# Side-chain swaps in a minibinder against peptide deformylase

The target is peptide deformylase from unclassified Candidatus Margulisiibacteriota.

Target sequence: MTRLHIVPQEDPLIRKKSKAIDRITPELKSLAKDMLETMYSASGVGLAAVQVGFLQRMVVIDVSENRNEPLVLINPRIVSSSGKVPSKEGCLSVQGIEGVVARKERVVVKARNIDNVAITFEADGLFAICLQHEIDHLEGVLFIDRLIDSQHEQKQ

Starting binder: GEDEENYDLEEILSFAEYYLRQGNIRLYILNMKLFQAAKEGDYKEAKKVKKEIIEELKKVPVYVL

A model of the two together, with the target as the first chain:
């Protein structure tokens, strides 16, 4: 299986807004599988399609302890949120930087799954944090854009 | 000047509560000290405590998201 190349922060592609997915094609399903394999091999808990060079609104996530509960989300959007928690994050596209960002504690997400079924769910904990991180990628937003002054040294 | 840094007091309290729930007592204590210093306008102390928080955060695991 092919391990996809990770788009780095200096590549302007990572800053582009991803396009909505209108149809779930066999090629999209193959991409989702390749994204999951890439995520697992890199020890990430999430990955957005733009991070592997595809400007499509798809993310893959597995926050399970056993790394055996993959989730594919298509056109995900946060429809409500509450709370505020610190999150110490790294990103496969941002090498050499870790930092603390503020995230919503709970989110409600609407999406379609890989079988084109509409789903709505509430998340908290690492799952909520991961969802927010990956959805930001679809908007060209990196976690380094959200670093918290009280928990991080300011850059000049 | 950092004497007027944007210290979001509600945010700092939310972080302190989170660290307490997670059992990280040192980060809870440090964030409460930061809250107190920022609330009182003691920005020299706030900067000192901020450096302690940053150092303590090196011990916190990172999630590669």
């Amino acid at each position: 299986m092919t391990r996809l190349h990770i788009v780095p922060q200096e590549d302007p592609l990572i800053r582009k807004k991803s396009k909505a997915i209108d149809r779930i094609t066999p090629e999209l399903k193959s991409l989702a599988k390749d994204m999951l394999e890439t995520m697992y091999s890199a020890s990430g808990v999430g990955l957005a399609a733009v991070q592997v060079g595809f400007l499509q609104r798809m993310v893959v996530i597995d926050v399970s302890e056993n790394r055996n509960e993959p989730l594919v989300l298509i056109n995900p959007r946060i429809v409500s949120s509450s709370g505020k928690v610190p999150s110490k994050e790294g990103c496969l596209s941002v090498q050499g930087i870790e930092g603390v960002v503020a995230r919503k504690e709970r989110v409600v997400v609407k999406a379609r799954n890989i079988d084109n079924v509409a789903i709505t769910f509430e998340a908290d904990g690492l799952f909520a944090i991961c969802l927010q991180h990956e959805i930001d990628h679809l908007e060209g937003v990196l976690f380094i854009d959200r670093l918290i002054d009280s928990q991080h040294e300011q850059k000049q | 000047g950092e004497d007027e840094e944007n210290y979001d007091l509600e945010e700092i309290l939310s972080f302190a509560e989170y660290y307490l729930r997670q059992g990280n007592i040192r980060l809870y204590i440090l964030n409460m000290k930061l809250f107190q210093a920022a609330k009182e306008g003691d920005y020299k102390e706030a900067k000192k405590v901020k450096k302690e928080i940053i150092e303590e955060l090196k011990k916190v695991p990172v999630y590669v998201l």

All structures and binding effects here are computational predictions, not experimental measurements.

## Round 1: S14N, I53S, L57H

Binder Leu57, in helix 3, packs against target Val100 and Gln151 and hydrogen-bonds through its backbone to Lys88. Ser14 and Ile53 only graze the target. What happens when all three turn to new polar residues?

Prediction: The variant ranks far lower than its parent, the starting design. It has no reliable pose, so the cause is unclear.

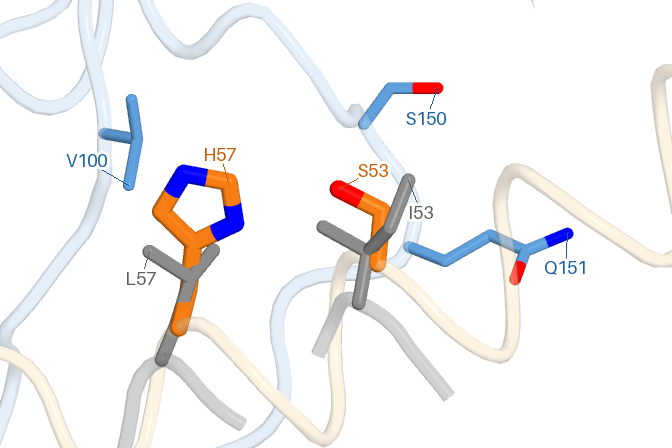
L57H and I53S near target Val100, Ser150 and Gln151, with old side chains gray, new ones orange and target residues blue. Here and below, any dashes link polar atoms that lie close in one sampled model; the text goes by what most predictions agree on, which may be fewer bonds.

## Round 2: N6E, L57R, V62P

Besides Leu57, this round changes binder Asn6, which brushes target Asp149, and Val62, in the C-terminal tail against target Lys88, Glu89 and Glu98. How do two charges and a proline fare?

Prediction: The design is predicted to bind better and becomes the parent. Arg57 keeps the Lys88 and Val100 contacts and adds a salt bridge to Asp149. Pro62 retains valine's neighbors, while Glu6 makes no lasting contact. The new charge pair may explain the gain, though no swap is tested alone.

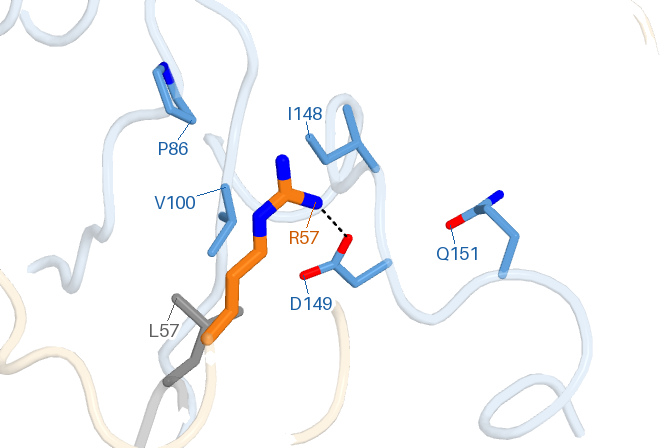
L57R near target Val100, Ile148 and Asp149.

## Round 3: R21L, R57K, K58R

Binder Arg21 pairs with target Glu105, and Arg57 with Asp149. Lys58 hydrogen-bonds through its backbone to target Lys88. Can one charge go while the others trade places?

Prediction: The calculation strongly disfavors this set and finds no dependable pose. Leucine cannot pair with Glu105, which may contribute.

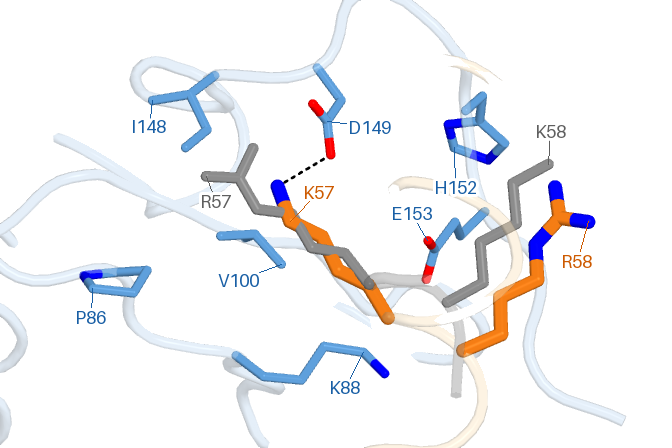
R57K and K58R near target Lys88, Val100 and Asp149.

## Round 4: S14D, Y19F, L65T

Binder Ser14 now hydrogen-bonds to the target's Lys84 backbone, and Tyr19 rests on Pro86. The terminal Leu65 sits against target Val45, Glu89, Cys130 and His133, making a backbone bond with Gly90. What does changing all three do?

Prediction: Binding is predicted to be much weaker, with no trustworthy pose. Threonine may be too short and polar for leucine's site.

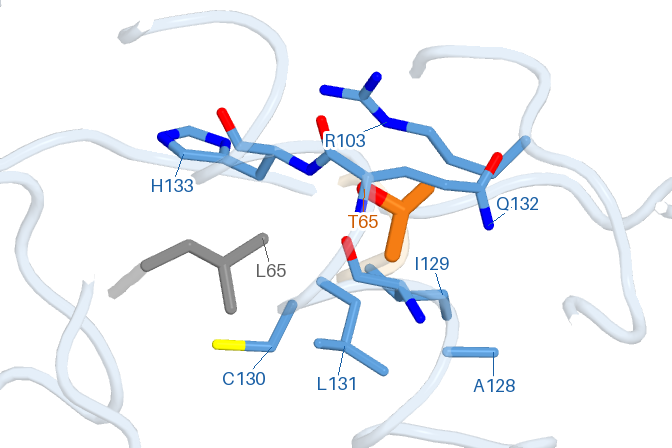
L65T near target Ile129, Cys130 and His133, with the variant laid onto the parent's pose.

## Round 5: P62Y, L65F

Binder Pro62 lies along target Lys88, Glu89 and Glu98, and Leu65 occupies the Val45 and Cys130 pocket. Do aromatic rings suit the tail?

Prediction: The pair ranks lower. Phe65 additionally reaches target Leu126 and Ile129, and Tyr62 reaches Gly90, but binder Tyr63 loses its backbone bond with Lys88. The bulk may nudge the tail out of alignment.

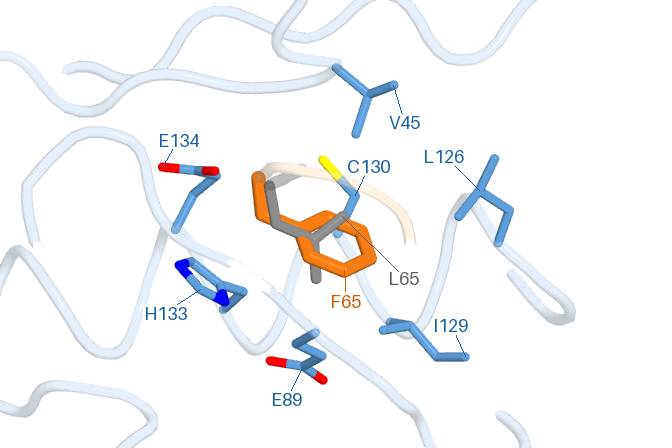
L65F among target Val45, Leu126, Ile129, Cys130 and His133.

## Round 6: E11Q, I54Y

Binder Glu11, in helix 1, forms a salt bridge with target Lys84, while Ile54 leans on Asp149. What follows from a neutral amide and a larger ring?

Prediction: The variant is predicted to bind far worse. Both positions still touch their partners, but Gln11 cannot form the salt bridge. That loss may matter, even though binder Asp8 picks up a bridge to Lys84.

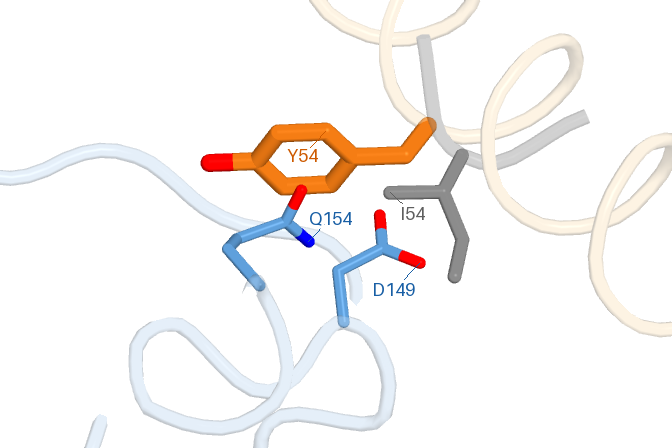
I54Y near target Asp149 and Gln154.

## Round 7: S14A, Y63I

Binder Ser14 hydrogen-bonds to target Lys84. Tyr63 touches target Leu126 and pairs its backbone with Lys88 and Gly90. Are the serine hydroxyl and tyrosine ring needed?

Prediction: The calculation favors these swaps, and both carry forward. Ile63 preserves tyrosine's contacts, Ala14 gives up the hydrogen bond, and binder Asp8 bridges to Lys84. Isoleucine's preference for an extended backbone may suit the tail, but the credit cannot be divided.

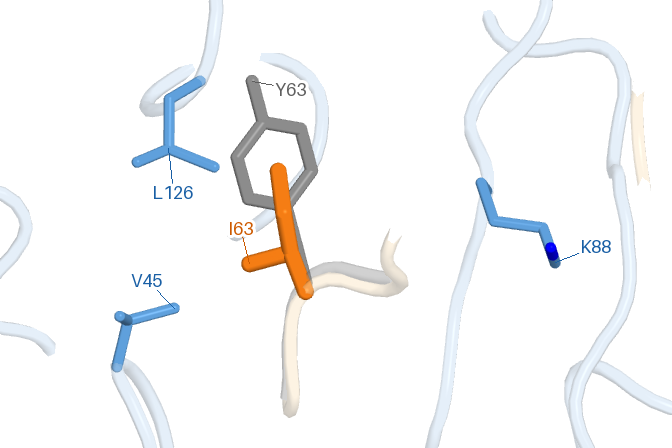
Y63I near target Val45, Lys88 and Leu126.

## Round 8: E11A, V60S

Binder Glu11 pairs with target Lys84, and Val60 both packs and backbone-bonds with Lys88. Will smaller side chains serve?

Prediction: Together they are predicted to be very harmful. Ala11 loses the salt bridge, and Ser60 keeps only the backbone bond. Both lysines lose side-chain support, a plausible cause.

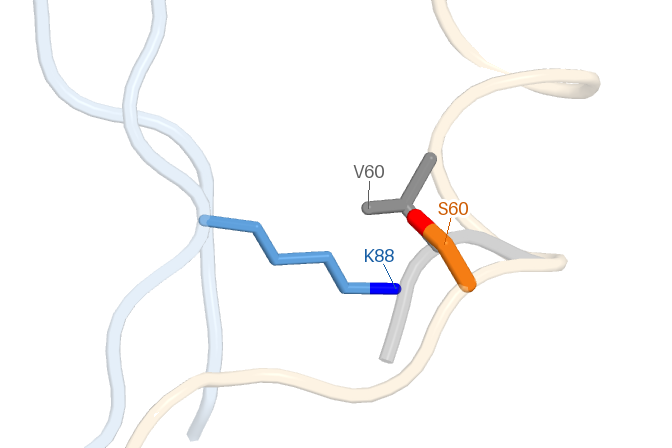
V60S beside target Lys88.

## Round 9: F15M, Y18V, I54L

In binder helix 1, Phe15 covers target Lys84, Val85, Pro86 and Ile148, and Tyr18 shares Val85 and Pro86. Ile54 meets target Asp149. Can other hydrophobic residues stand in?

Prediction: This design ranks far lower and yields no credible pose. The flat rings may cover the target's strand better than their replacements.

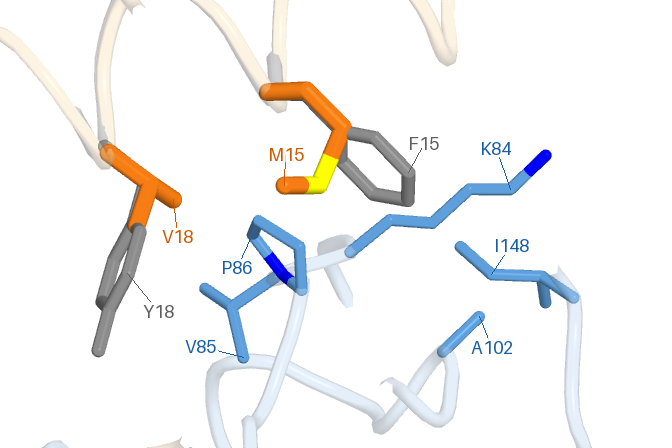
F15M and Y18V near target Val85, Pro86 and Ile148, with the variant laid onto the parent's pose.

## Round 10: D8L, I54K, R57Y

Binder Asp8 bridges to target Lys84, while Ile54 and Arg57 both engage Asp149. What does rearranging these charges do?

Prediction: Much weaker binding is predicted. Leu8 loses steady contact and Lys54 merely skims target Glu153. Tyr57 adds packing with target Ile148, which apparently cannot offset the lost salt bridges.

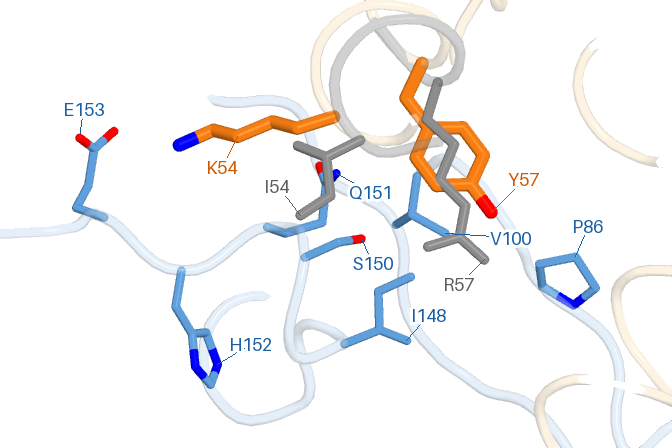
R57Y and I54K near target Val100, Ile148 and Glu153.

## Round 11: D8E, F15V, P61L

Binder Asp8 pairs with target Lys84, Phe15 spans the patch around Pro86, and Pro61 grazes Lys88. How do a longer acid and two aliphatic residues compare?

Prediction: They are strongly disfavored by the calculation. Val15 packs only against Pro86, Glu8 drops the salt bridge, and Leu61 remains peripheral. The uncovered hydrophobic patch is a likely cost.

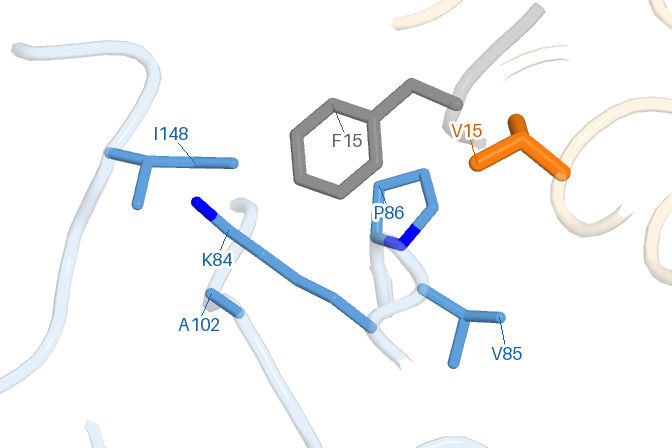
F15V near target Val85, Pro86 and Ile148.

## Round 12: D3Y, P62V, L65Q

Binder Asp3 has no regular partner, Pro62 lies by target Lys88, Glu89 and Glu98, and Leu65 fills its pocket. How does this mix, with a terminal amide, perform?

Prediction: The variant is predicted to bind much worse. Tyr3 stays unengaged and Val62 loses Lys88. Gln65 leaves Cys130 and His133 and takes over binder Val64's backbone bond with target Val45, suggesting that the tail has slipped.

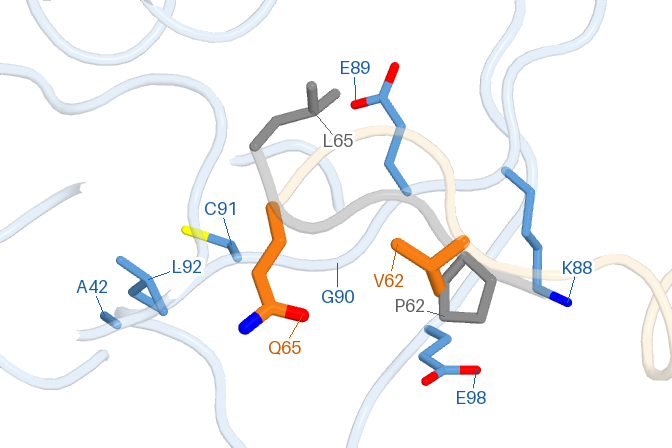
L65Q and P62V near target Glu89, Gly90, Leu92 and Glu98.

## Round 13: R26E, K51R, V64I

Binder Arg26 and Lys51 make no persistent target contact. Val64 touches target Gly44 and Leu92 and pairs its backbone with Val45. What comes of these three swaps?

Prediction: The design is predicted to bind more tightly and becomes the parent. Ile64 keeps the backbone bond and packs against target Gly90 and Leu92, perhaps more snugly. Glu26 and Arg51 remain off the interface, though indirect effects are possible.

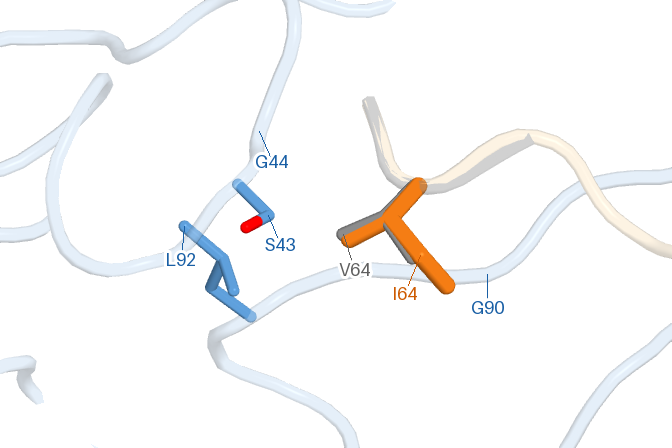
V64I near target Gly44, Gly90 and Leu92.

## Round 14: R57N, L65E

Binder Arg57 pairs with target Asp149, and Leu65 sits near Glu89 and Cys130. Can an amide and an acid take their places?

Prediction: The variant ranks far below the parent. The pose shifts, Asn57 lacks the salt bridge, and Glu65 falls out of the pocket. Tail backbone bonds to target Gly90 and Val45 break. Burying a charge near Glu89 is probably costly.

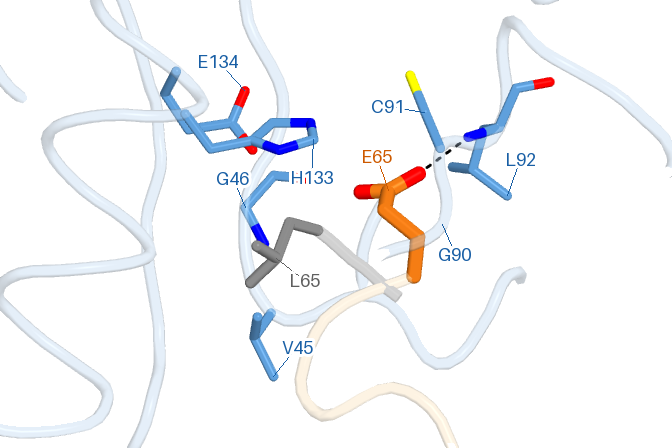
L65E near target Gly90, Cys91, Leu92 and His133.

## Round 15: F15I, I64D, L65V

Binder Phe15 covers target Val85 and Pro86, Ile64 packs against Leu92, and Leu65 reaches Cys130. What if they shrink and one gains a charge?

Prediction: The set is predicted to be very harmful, with no convincing pose. Lost hydrophobic packing is a reasonable guess.

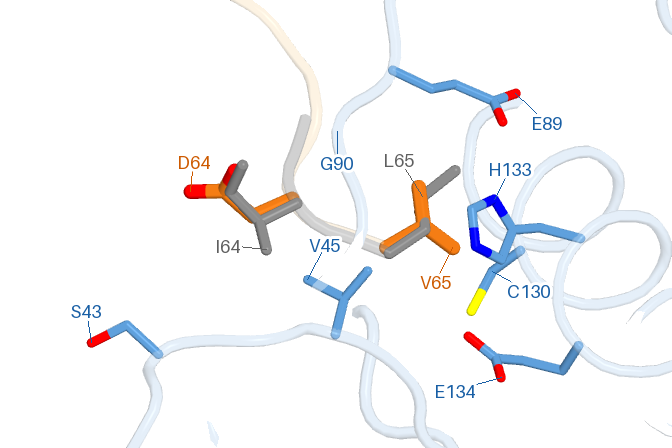
L65V and I64D near target Val45, Gly90, Cys130 and His133.

## Round 16: Y18H, L65Q

Binder Tyr18 lies on target Val85 and Pro86, and Leu65 contacts Val45, Cys130 and His133. Can more polar side chains do these jobs?

Prediction: The calculation disfavors the pair. His18 keeps tyrosine's partners, and this time Gln65 stays in the pocket, hydrogen-bonding to His133. That bond may not repay the cost of burying polar atoms.

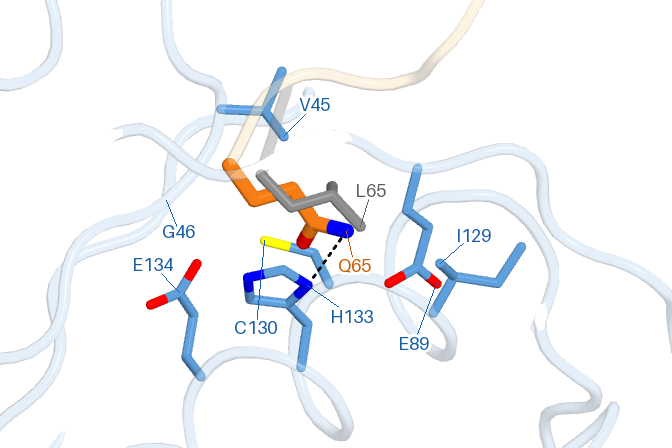
L65Q among target Val45, Cys130 and His133.

## Round 17: I63P, I64T, L65D

Binder Ile63, Ile64 and Leu65 pair their backbones with target Lys88, Gly90 and Val45 while packing against Leu126, Leu92 and Cys130. What does rewriting this tip do?

Prediction: Far weaker binding is predicted. The pose moves, the backbone pairing disappears, and Asp65 loses steady contact. Proline lacks a backbone NH, and the polar replacements probably suit these hydrophobic sites poorly.

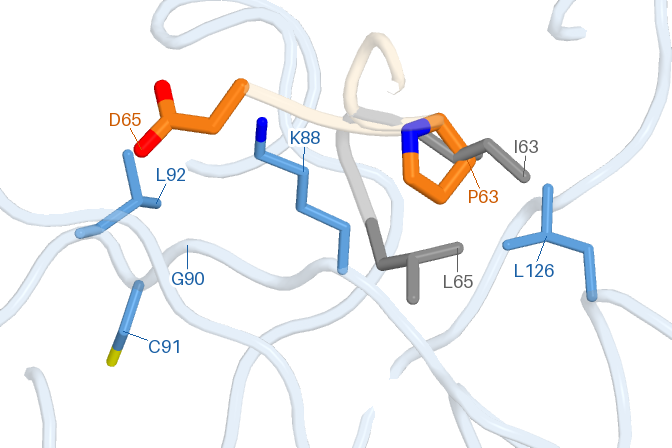
L65D and I63P near target Lys88, Gly90 and Leu92, with the parent laid onto the new pose.

## What this target wants

The best design comes from round 13 and carries N6E, S14A, R26E, K51R, L57R, V62P, Y63I and V64I. It ranks far higher than the start, with a confidently predicted interface.

Final binder: GEDEEEYDLEEILAFAEYYLRQGNIELYILNMKLFQAAKEGDYKEAKKVKREIIEERKKVPPIIL

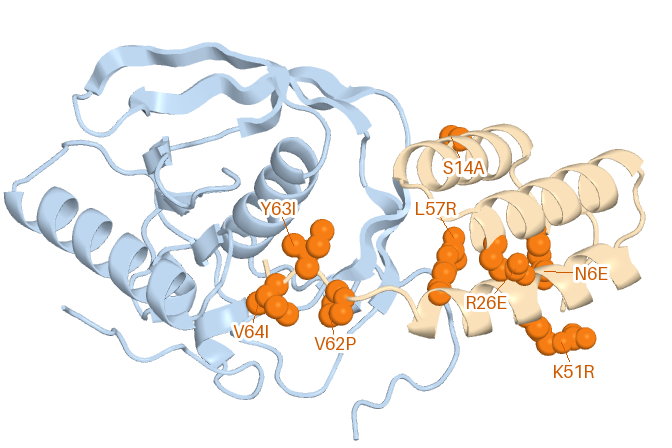
The final complex, with the target pale blue, the binder pale orange and side chains that differ from the start as orange spheres.

Because swaps come in groups, single-position preferences are inferences. The predictions favor a binder tail whose backbone pairs with target Val45, Lys88 and Gly90, supported by Val60, Pro62 and the aliphatic Ile63, Ile64 and Leu65. Every variant replacing Leu65, whether with something smaller, aromatic, polar or charged, ranks lower.

On binder helix 1, the predictions favor aromatic Phe15 and Tyr18 over target Val85 and Pro86, with Tyr19 alongside. Around them they favor complementary charges: binder Asp8 and Glu11 with target Lys84, Arg21 with Glu105, and, from helix 3, Arg57 with Asp149. They disfavor stripping those charges, shrinking the rings, placing acids at the tail's tip, or gaining side-chain contacts at the expense of backbone pairing.